# A two-helix interface on an acidic face of a FAS1 domain

The target was the FAS1 domain of fasciclin-like arabinogalactan protein 18 from Arabidopsis thaliana: VKDFIHTLLHYGGYNEMADILVNLTSLATEMGRLVSEGYVLTVLAPNDEAMGKLTTDQLSEPGAPEQIMYYHIIPEYQTEESMYNSVRRFGKVKYETLRFPHKVGAKEADGSVKFGSGDRSAYLFDPDIYTDGRISVQGIDGVL

The starting design was a 72-residue minibinder: SEEERVEEQIRIAADMVREVREAYRTASPENQEKYRKFFSLFARVIIALREGKITAAEGRAQIERLKRELAQ

Predicted structure:
Amino acid sequence: VKDFIHTLLHYGGYNEMADILVNLTSLATEMGRLVSEGYVLTVLAPNDEAMGKLTTDQLSEPGAPEQIMYYHIIPEYQTEESMYNSVRRFGKVKYETLRFPHKVGAKEADGSVKFGSGDRSAYLFDPDIYTDGRISVQGIDGVL
Amino acid sequence: SEEERVEEQIRIAADMVREVREAYRTASPENQEKYRKFFSLFARVIIALREGKITAAEGRAQIERLKRELAQ
């Protein structure tokens, strides 16, 4: 867990996401517990431009940072290639998230994977920022 | 029309994203970082075109520049 947060801090453009992960000790503990129990995770990390579109009120609501993060964590190990192959093969794919019962939809768009729909959509933008076989981090250009 | 020209440039950039994905798949570890960065660079042009932030002519120029840089 700490390894991918360190990677986000040094990658550039993901400082808001990294800060949320550093400051949400309950989420970091939950992710660490899941990984220690053998679970795998994919984090769809919004870039700073996308995070900047959220208002202070949206982030200040009780539990809002945690709810936002849970939408962006998939309890599967997915890389850019695996997600792209899935959407090419099946057309549309729905991934579970840690915000039960919310799922995130995915489809092929413009050579990449597009998550969500309408105003809450995001392209996979920075592929495979971090991958270690247990946690995968994929940079996206919007908040789901 | 400008809309048609924009869609053509998006199609060209999307093809480059697909090519970069294929190159990434077979690249040595030292080259994978290069292809990851170009994936993002072409994606940025696509997003700017779809959002109307650049013209088709500007998109074409950016795509051509990125192709030259990738070939280096």

The site consisted largely of loops and was rich in acidic residues. The binder's first helix ran past the target's Asp110 and Gly111 toward Glu80, Glu81 and Asp128. Its second helix lay across the target's Phe125 and Pro127, near Tyr123 and Asp141.

All structures and binding effects described here came from computation rather than measurement. Each variant was made from, and compared with, the template, meaning the best design up to that point.

## The rim at the target's Asp141

The first variant, F38H+I47R, was predicted to bind better and became the template. The binder's Ile47, in the second helix, had rested against the target's Tyr123, Phe125 and Asp141. Arginine kept both aromatic contacts and formed a salt bridge with the aspartate, while the binder's Arg44 gained one with the target's Asp126. Position 38 made no steady target contact as either residue. Arg47 was therefore the likelier source of the gain, although the edits were not tested separately.

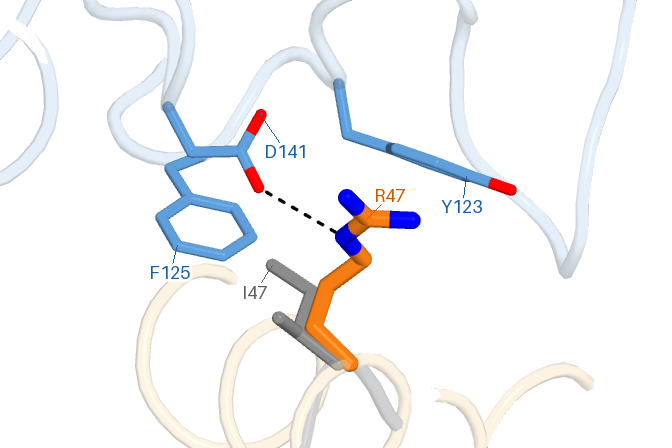
I47R beside the target's Tyr123, Phe125 and Asp141, with the old side chain gray, the new one orange and target residues blue. Throughout, dashed lines are the polar contacts of just the one model drawn; the text goes by what most predictions agree on, which may be fewer bonds.

## Around the target's Asp110 and Gly111

With A14H+I46K, predicted binding was far weaker. The binder's Ala14 and Ile46, one from each helix, had both packed against the target's Asp110, and the variant could not be placed on the target with confidence. A lysine near an aspartate might seem attractive, but histidine may have crowded the loop, or lysine may have fitted poorly where a hydrophobic side chain had been.

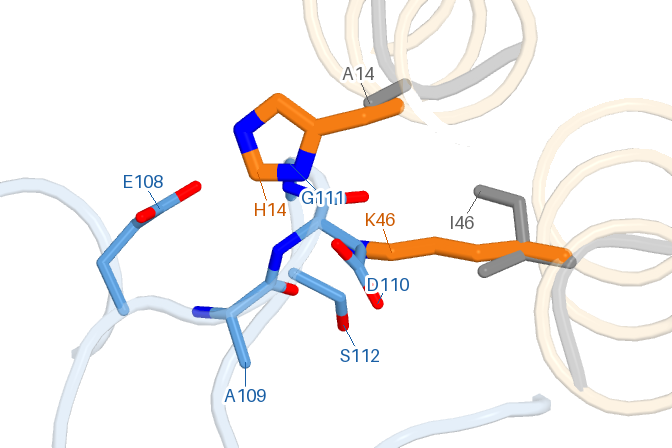
A14H+I46K overlaid on the template's pose, near target residues Glu108 to Ser112.

Predicted affinity was much lower for R18S+R21S, which also lacked a reliable binding orientation. In the first helix, Arg18 had formed a salt bridge with the target's Glu108, hydrogen-bonded to Tyr84 and touched Gly111. Its neighbor Arg21 had paired with the target's Glu80, packed against Tyr84 and hydrogen-bonded to the Gly111 backbone. Short, uncharged serines presumably could not replace this network, though the share of each loss was unknown.

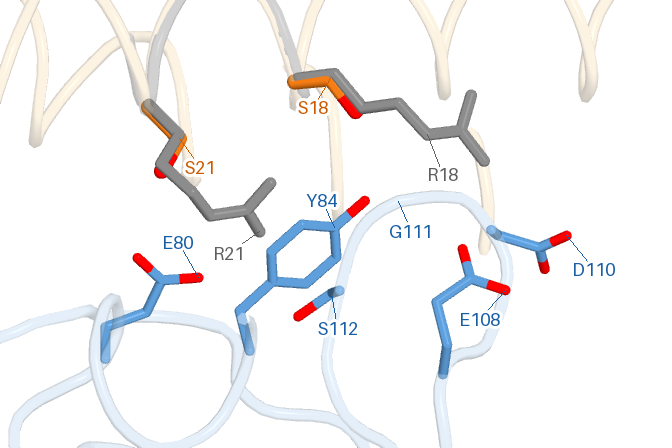
R18S+R21S overlaid on the template's pose, with the target's Glu80, Tyr84, Glu108 and Gly111.

## The center and edges of the contact

A43M improved the modelled interface and was carried forward. In the second helix, Ala43 had touched only the target's Phe125, whereas methionine reached Ser112 and Tyr123 as well. The binder's Phe39 also gained contacts with the target's Ser112 and Phe125, although Arg47 lost its contact with Tyr123. The longer, flexible side chain apparently used space that alanine had left empty.

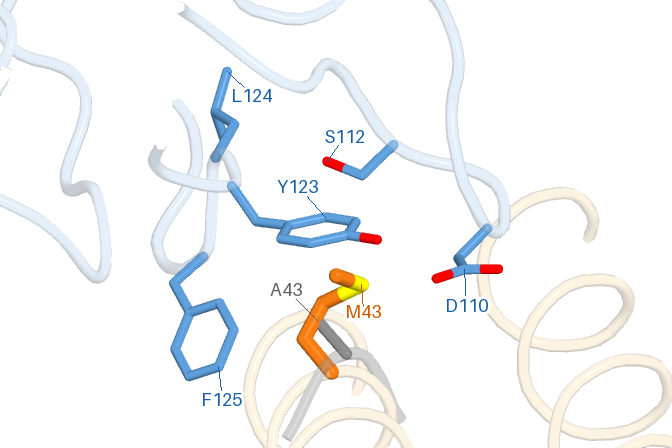
A43M among the target's Ser112, Tyr123, Leu124 and Phe125.

I10A was predicted to be very harmful. Ile10, in the first helix, had only grazed the target's Asp110, and alanine made no steady contact. Yet the binder shifted: its Arg21 lost the hydrogen bond to the target's Gly111, and both Arg21 and Phe39 lost packing against Glu80. Effects so far from the edit suggested that isoleucine helped hold the binder in position.

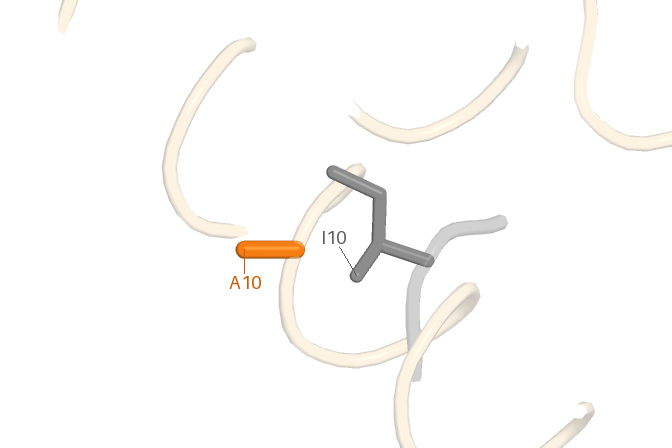
I10A, with the old binder overlaid on the new pose and no target residue near enough to be drawn.

R25D+R36K left predicted binding about the same, and the template was retained. In the first helix, Asp25 gave up arginine's salt bridge to the target's Glu81 and placed a negative charge near Glu80 and Glu81. In the second, Lys36 still packed against the target's Pro127, but its hydrogen bond went to the backbone of Asp128 instead of Pro127. The binder's Tyr24 gained contacts with the target's Glu80 and Asp128, while Arg21, Phe39 and Arg47 each lost an interaction. Gains may have offset losses, or the Glu81 bridge may have mattered little.

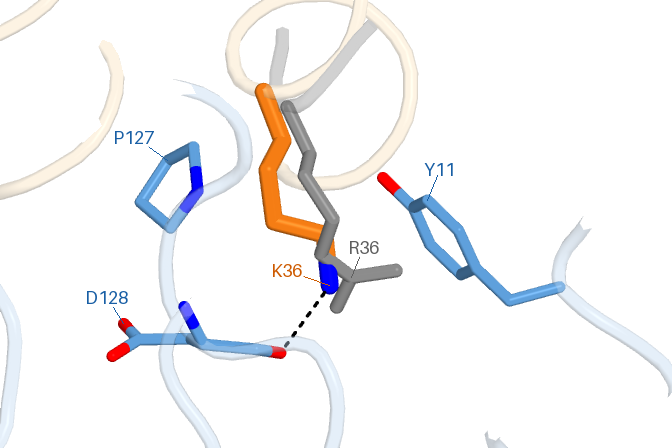
R36K near the target's Tyr11, Pro127 and Asp128.

## Between the target's Glu80 and Gly111

The R21F variant was predicted to bind far worse, and no dependable model of the complex emerged. Phenylalanine could in principle pack against the target's Tyr84, but it could supply neither arginine's salt bridge to Glu80 nor its hydrogen bond to the Gly111 backbone. This single edit suggested that bulk alone was insufficient at binder position 21.

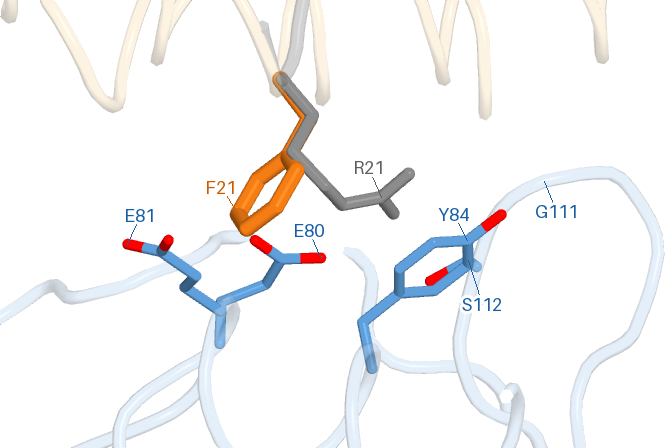
R21F overlaid on the template's pose, with the target's Glu80, Tyr84 and Gly111.

For R21H+M43Y, the modelled interface deteriorated sharply, again leaving the binder's placement uncertain. Histidine is shorter than arginine and mostly uncharged, so it probably could not link the target's Glu80 and Gly111. Tyrosine introduced a rigid ring where methionine had fitted among the target's Ser112, Tyr123 and Phe125. Given the other results at position 21, histidine alone might have accounted for the loss.

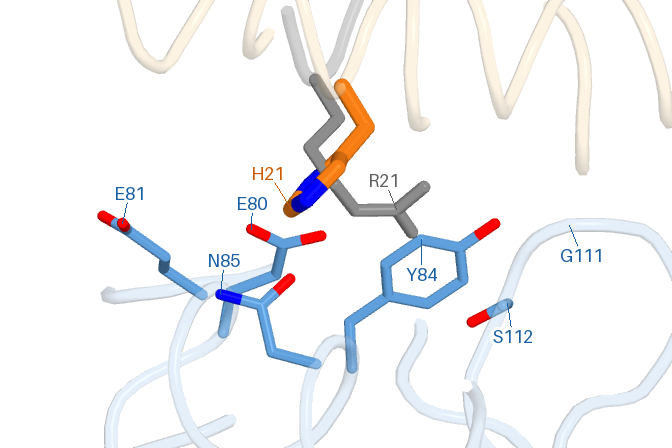
R21H near the target's Glu80, Tyr84 and Gly111.

## Packing along the two helices

Predicted affinity fell steeply with I10M. Methionine lost isoleucine's faint contact with the target's Asp110. Farther away, the binder's Phe39 lost packing against the target's Glu80 and Ser112, and Ser40 lost its hydrogen bond to the Phe125 backbone. Direct contacts did not explain the sensitivity of position 10. Since both a smaller and a longer hydrophobic residue fared badly, isoleucine's branched shape may have supported the arrangement of the helices.

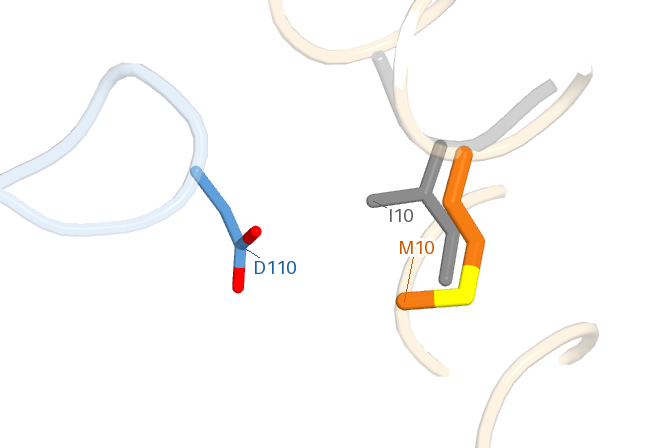
I10M near the target's Asp110.

R25K+M43L gave weaker predicted binding. Lys25 preserved the salt bridge to the target's Glu81, while Leu43 touched Ser112 and Phe125 but no longer Tyr123. The binder's Phe39 lost contact with the target's Glu80, and a new bridge from Arg44 to the target's Glu49 evidently did not compensate. Leucine's shorter, branched shape was a plausible cause, but this pair could not establish it.

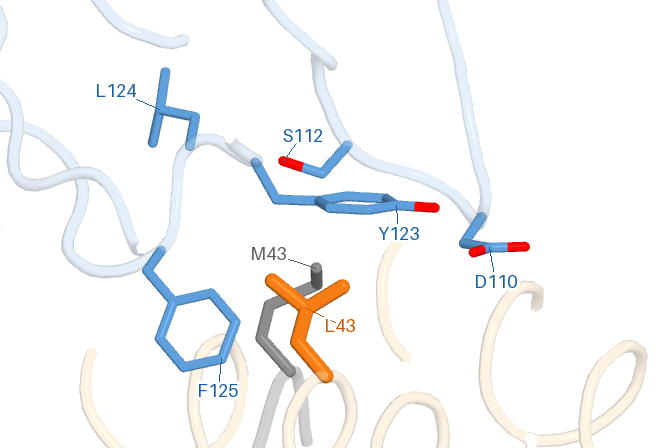
M43L among the target's Ser112, Tyr123 and Phe125.

The edit F39M was predicted to be harmful. From the second helix, Phe39 had spread across the target's Glu80, Ser112, Phe125 and Pro127, whereas methionine merely brushed Glu80 and Pro127. The binder's Arg36 lost its hydrogen bond to the target's Pro127, and Arg18 came near the like-charged Arg88 of the target, although Tyr24 gained a hydrogen bond to Asp128. A broad, flat ring seemed to suit this spot better than a thin hydrophobic chain.

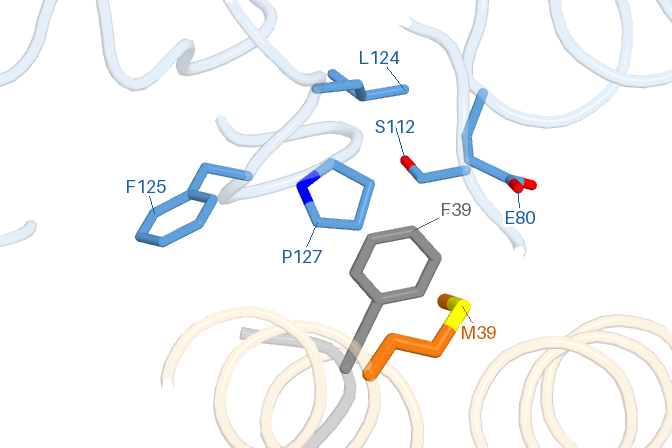
F39M with the target's Glu80, Ser112, Phe125 and Pro127.

With A14D, predicted binding was much weaker, and no orientation could be assigned confidently. The binder's Ala14 had lain directly against the target's Asp110. Aspartate added both bulk and a like charge there, so crowding and repulsion were each credible explanations.

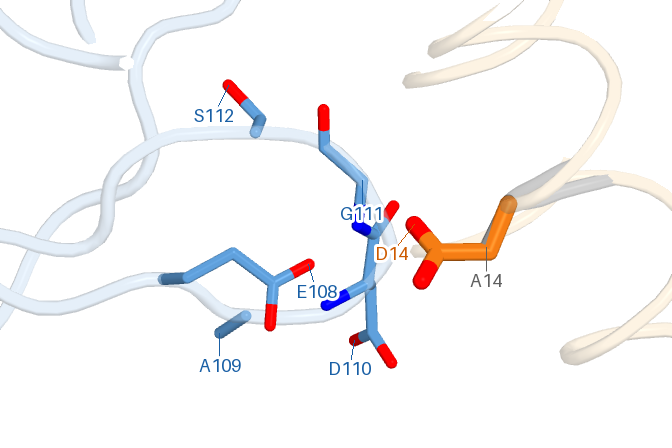
A14D overlaid on the template's pose, beside target residues Glu108 to Ser112.

## The target's acidic loops and the surface between them

Y24R raised predicted affinity and became the template. Tyr24, in the first helix, had made only marginal contact with the target's Asp128, and arginine formed a salt bridge with it. The binder's Arg36 also traded its hydrogen bond to the target's Pro127 for hydrogen bonding and packing with the target's Tyr11. A long, positive side chain apparently made better use of the nearby carboxylate.

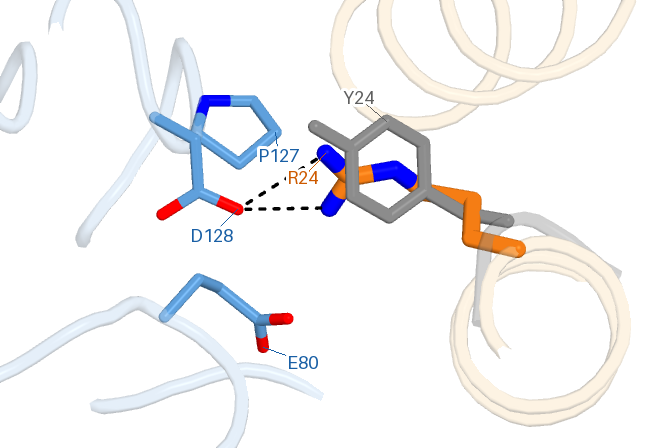
Y24R near the target's Glu80, Pro127 and Asp128.

I46M was predicted to be harmless but offered no clear gain, so it was not kept. Methionine touched the target's Asp110 more lightly than isoleucine had. The binder's Arg47 and Arg50 gained packing against the target's Asp141 and Tyr123, respectively, while Arg47 approached the target's positive Lys53. Position 46 thus seemed to accept another hydrophobic residue of similar size.

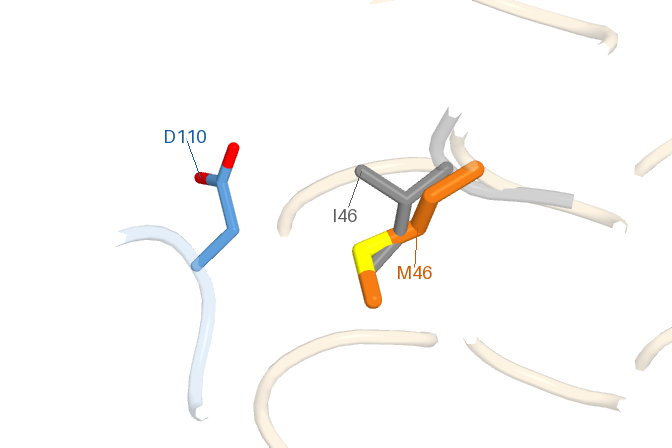
I46M beside the target's Asp110.

Predicted binding was far weaker for F39R. Phenylalanine had packed against the target's Glu80, Ser112, Leu124 and Pro127. Arginine kept the Glu80 and Pro127 contacts, formed a salt bridge with Glu80, and hydrogen-bonded to Ser112 and the Leu124 backbone. Elsewhere, the binder's Arg21 and Arg24 gained polar contacts, while Arg25 and Arg47 lost some packing. The new bonds did not explain the outcome. As with methionine, losing the ring may have been costly, and burying a charge could have added a penalty for stripping away water.

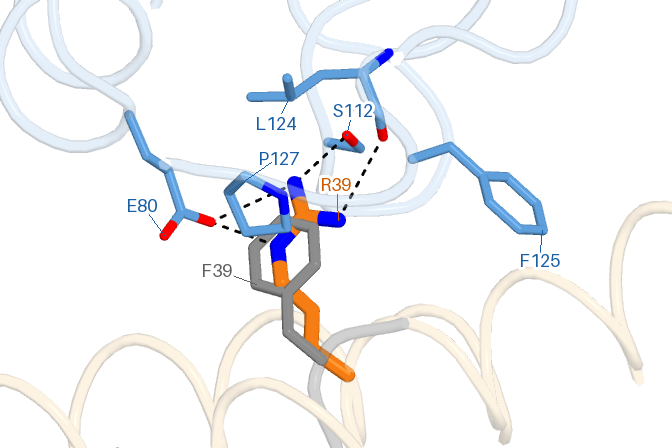
F39R among the target's Glu80, Ser112, Leu124, Phe125 and Pro127.

A14P+I46T made the modelled interface deteriorate greatly. Both new residues still packed against the target's Asp110, so the contacts offered no explanation. Proline tends to disrupt a helix, and threonine is smaller and more polar than isoleucine. Either could have been responsible.

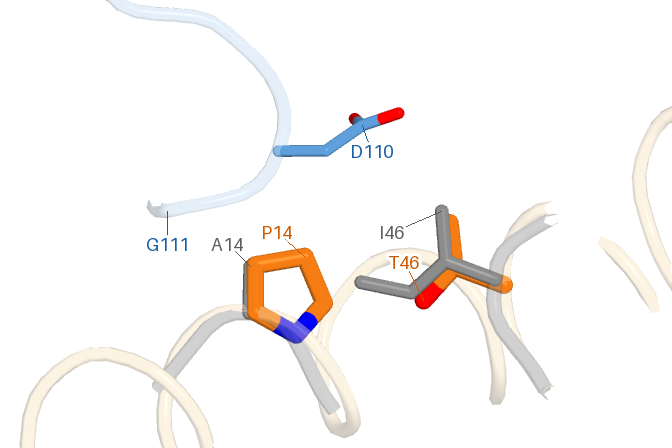
A14P+I46T near the target's Asp110 and Gly111.

Predicted affinity was essentially unchanged by R25I, and the template stayed. Isoleucine still touched the target's Glu81 but could not form arginine's salt bridge, while the binder's Arg24 gained packing against the target's Asp128. Together with the earlier aspartate variant, this suggested that the Glu81 bridge was dispensable.

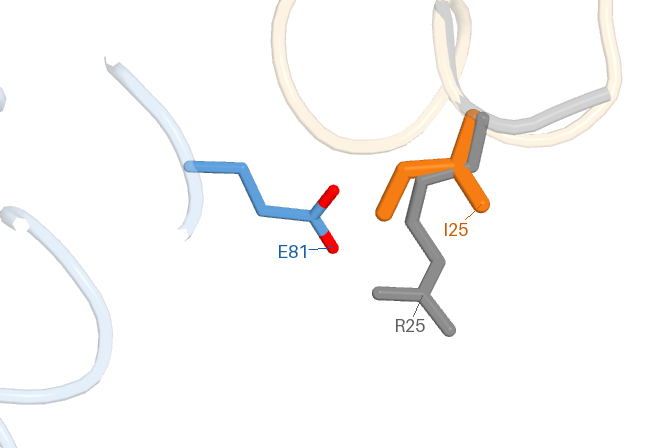
R25I beside the target's Glu81.

The M43Q variant was predicted to bind about as well as the template and was not adopted. Glutamine kept the contact with the target's Phe125 and exchanged packing against Ser112 and Tyr123 for a hydrogen bond to the Asp110 backbone. The binder's Arg47 also gained contacts with the target's Asp141, though it came near the target's Lys53. Glutamine resembles methionine in length and flexibility, so shape may have mattered more here than hydrophobicity.

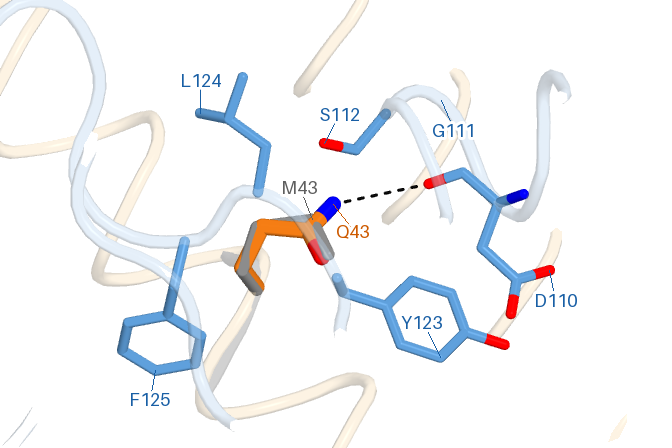
M43Q with the target's Asp110, Ser112, Tyr123 and Phe125.

## The interface as a whole

The best design carried Y24R+F38H+A43M+I47R. It was predicted to bind far better than the starting design, and its interface was modelled with confidence.

Its sequence was: SEEERVEEQIRIAADMVREVREARRTASPENQEKYRKHFSLFMRVIRALREGKITAAEGRAQIERLKRELAQ

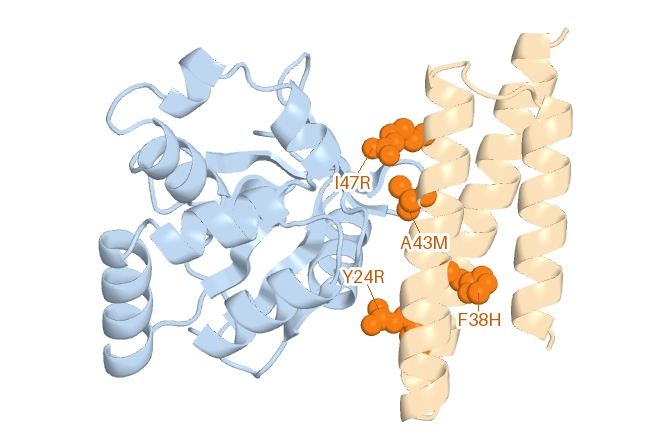
The final complex, with the target pale blue, the binder pale orange and side chains that differ from the start shown as orange spheres.

The predictions favored a closely packed center surrounded by positive side chains. In the center, binder position 39 did best with phenylalanine against the target's Pro127 and its neighbors. Position 43 suited a long, unbranched residue beside the target's Phe125, either methionine or glutamine. Near the target's Asp110, the models favored a small alanine at 14 and accepted isoleucine or methionine at 46, and they strongly preferred isoleucine at 10 despite its slight direct contact.

Around this center, the predictions favored arginine at binder position 21, linking the target's Glu80 and Gly111, and at 24, paired with Asp128. Arginines at 18 and 47, facing the target's Glu108 and Asp141, were also supported, though only by paired edits. Position 25 was comparatively tolerant. The predictions argued against replacing Arg21 or Ile10, putting an acid and probably any larger residue at 14, and exchanging the ring at 39 for a flexible chain, even one that offered an extra salt bridge.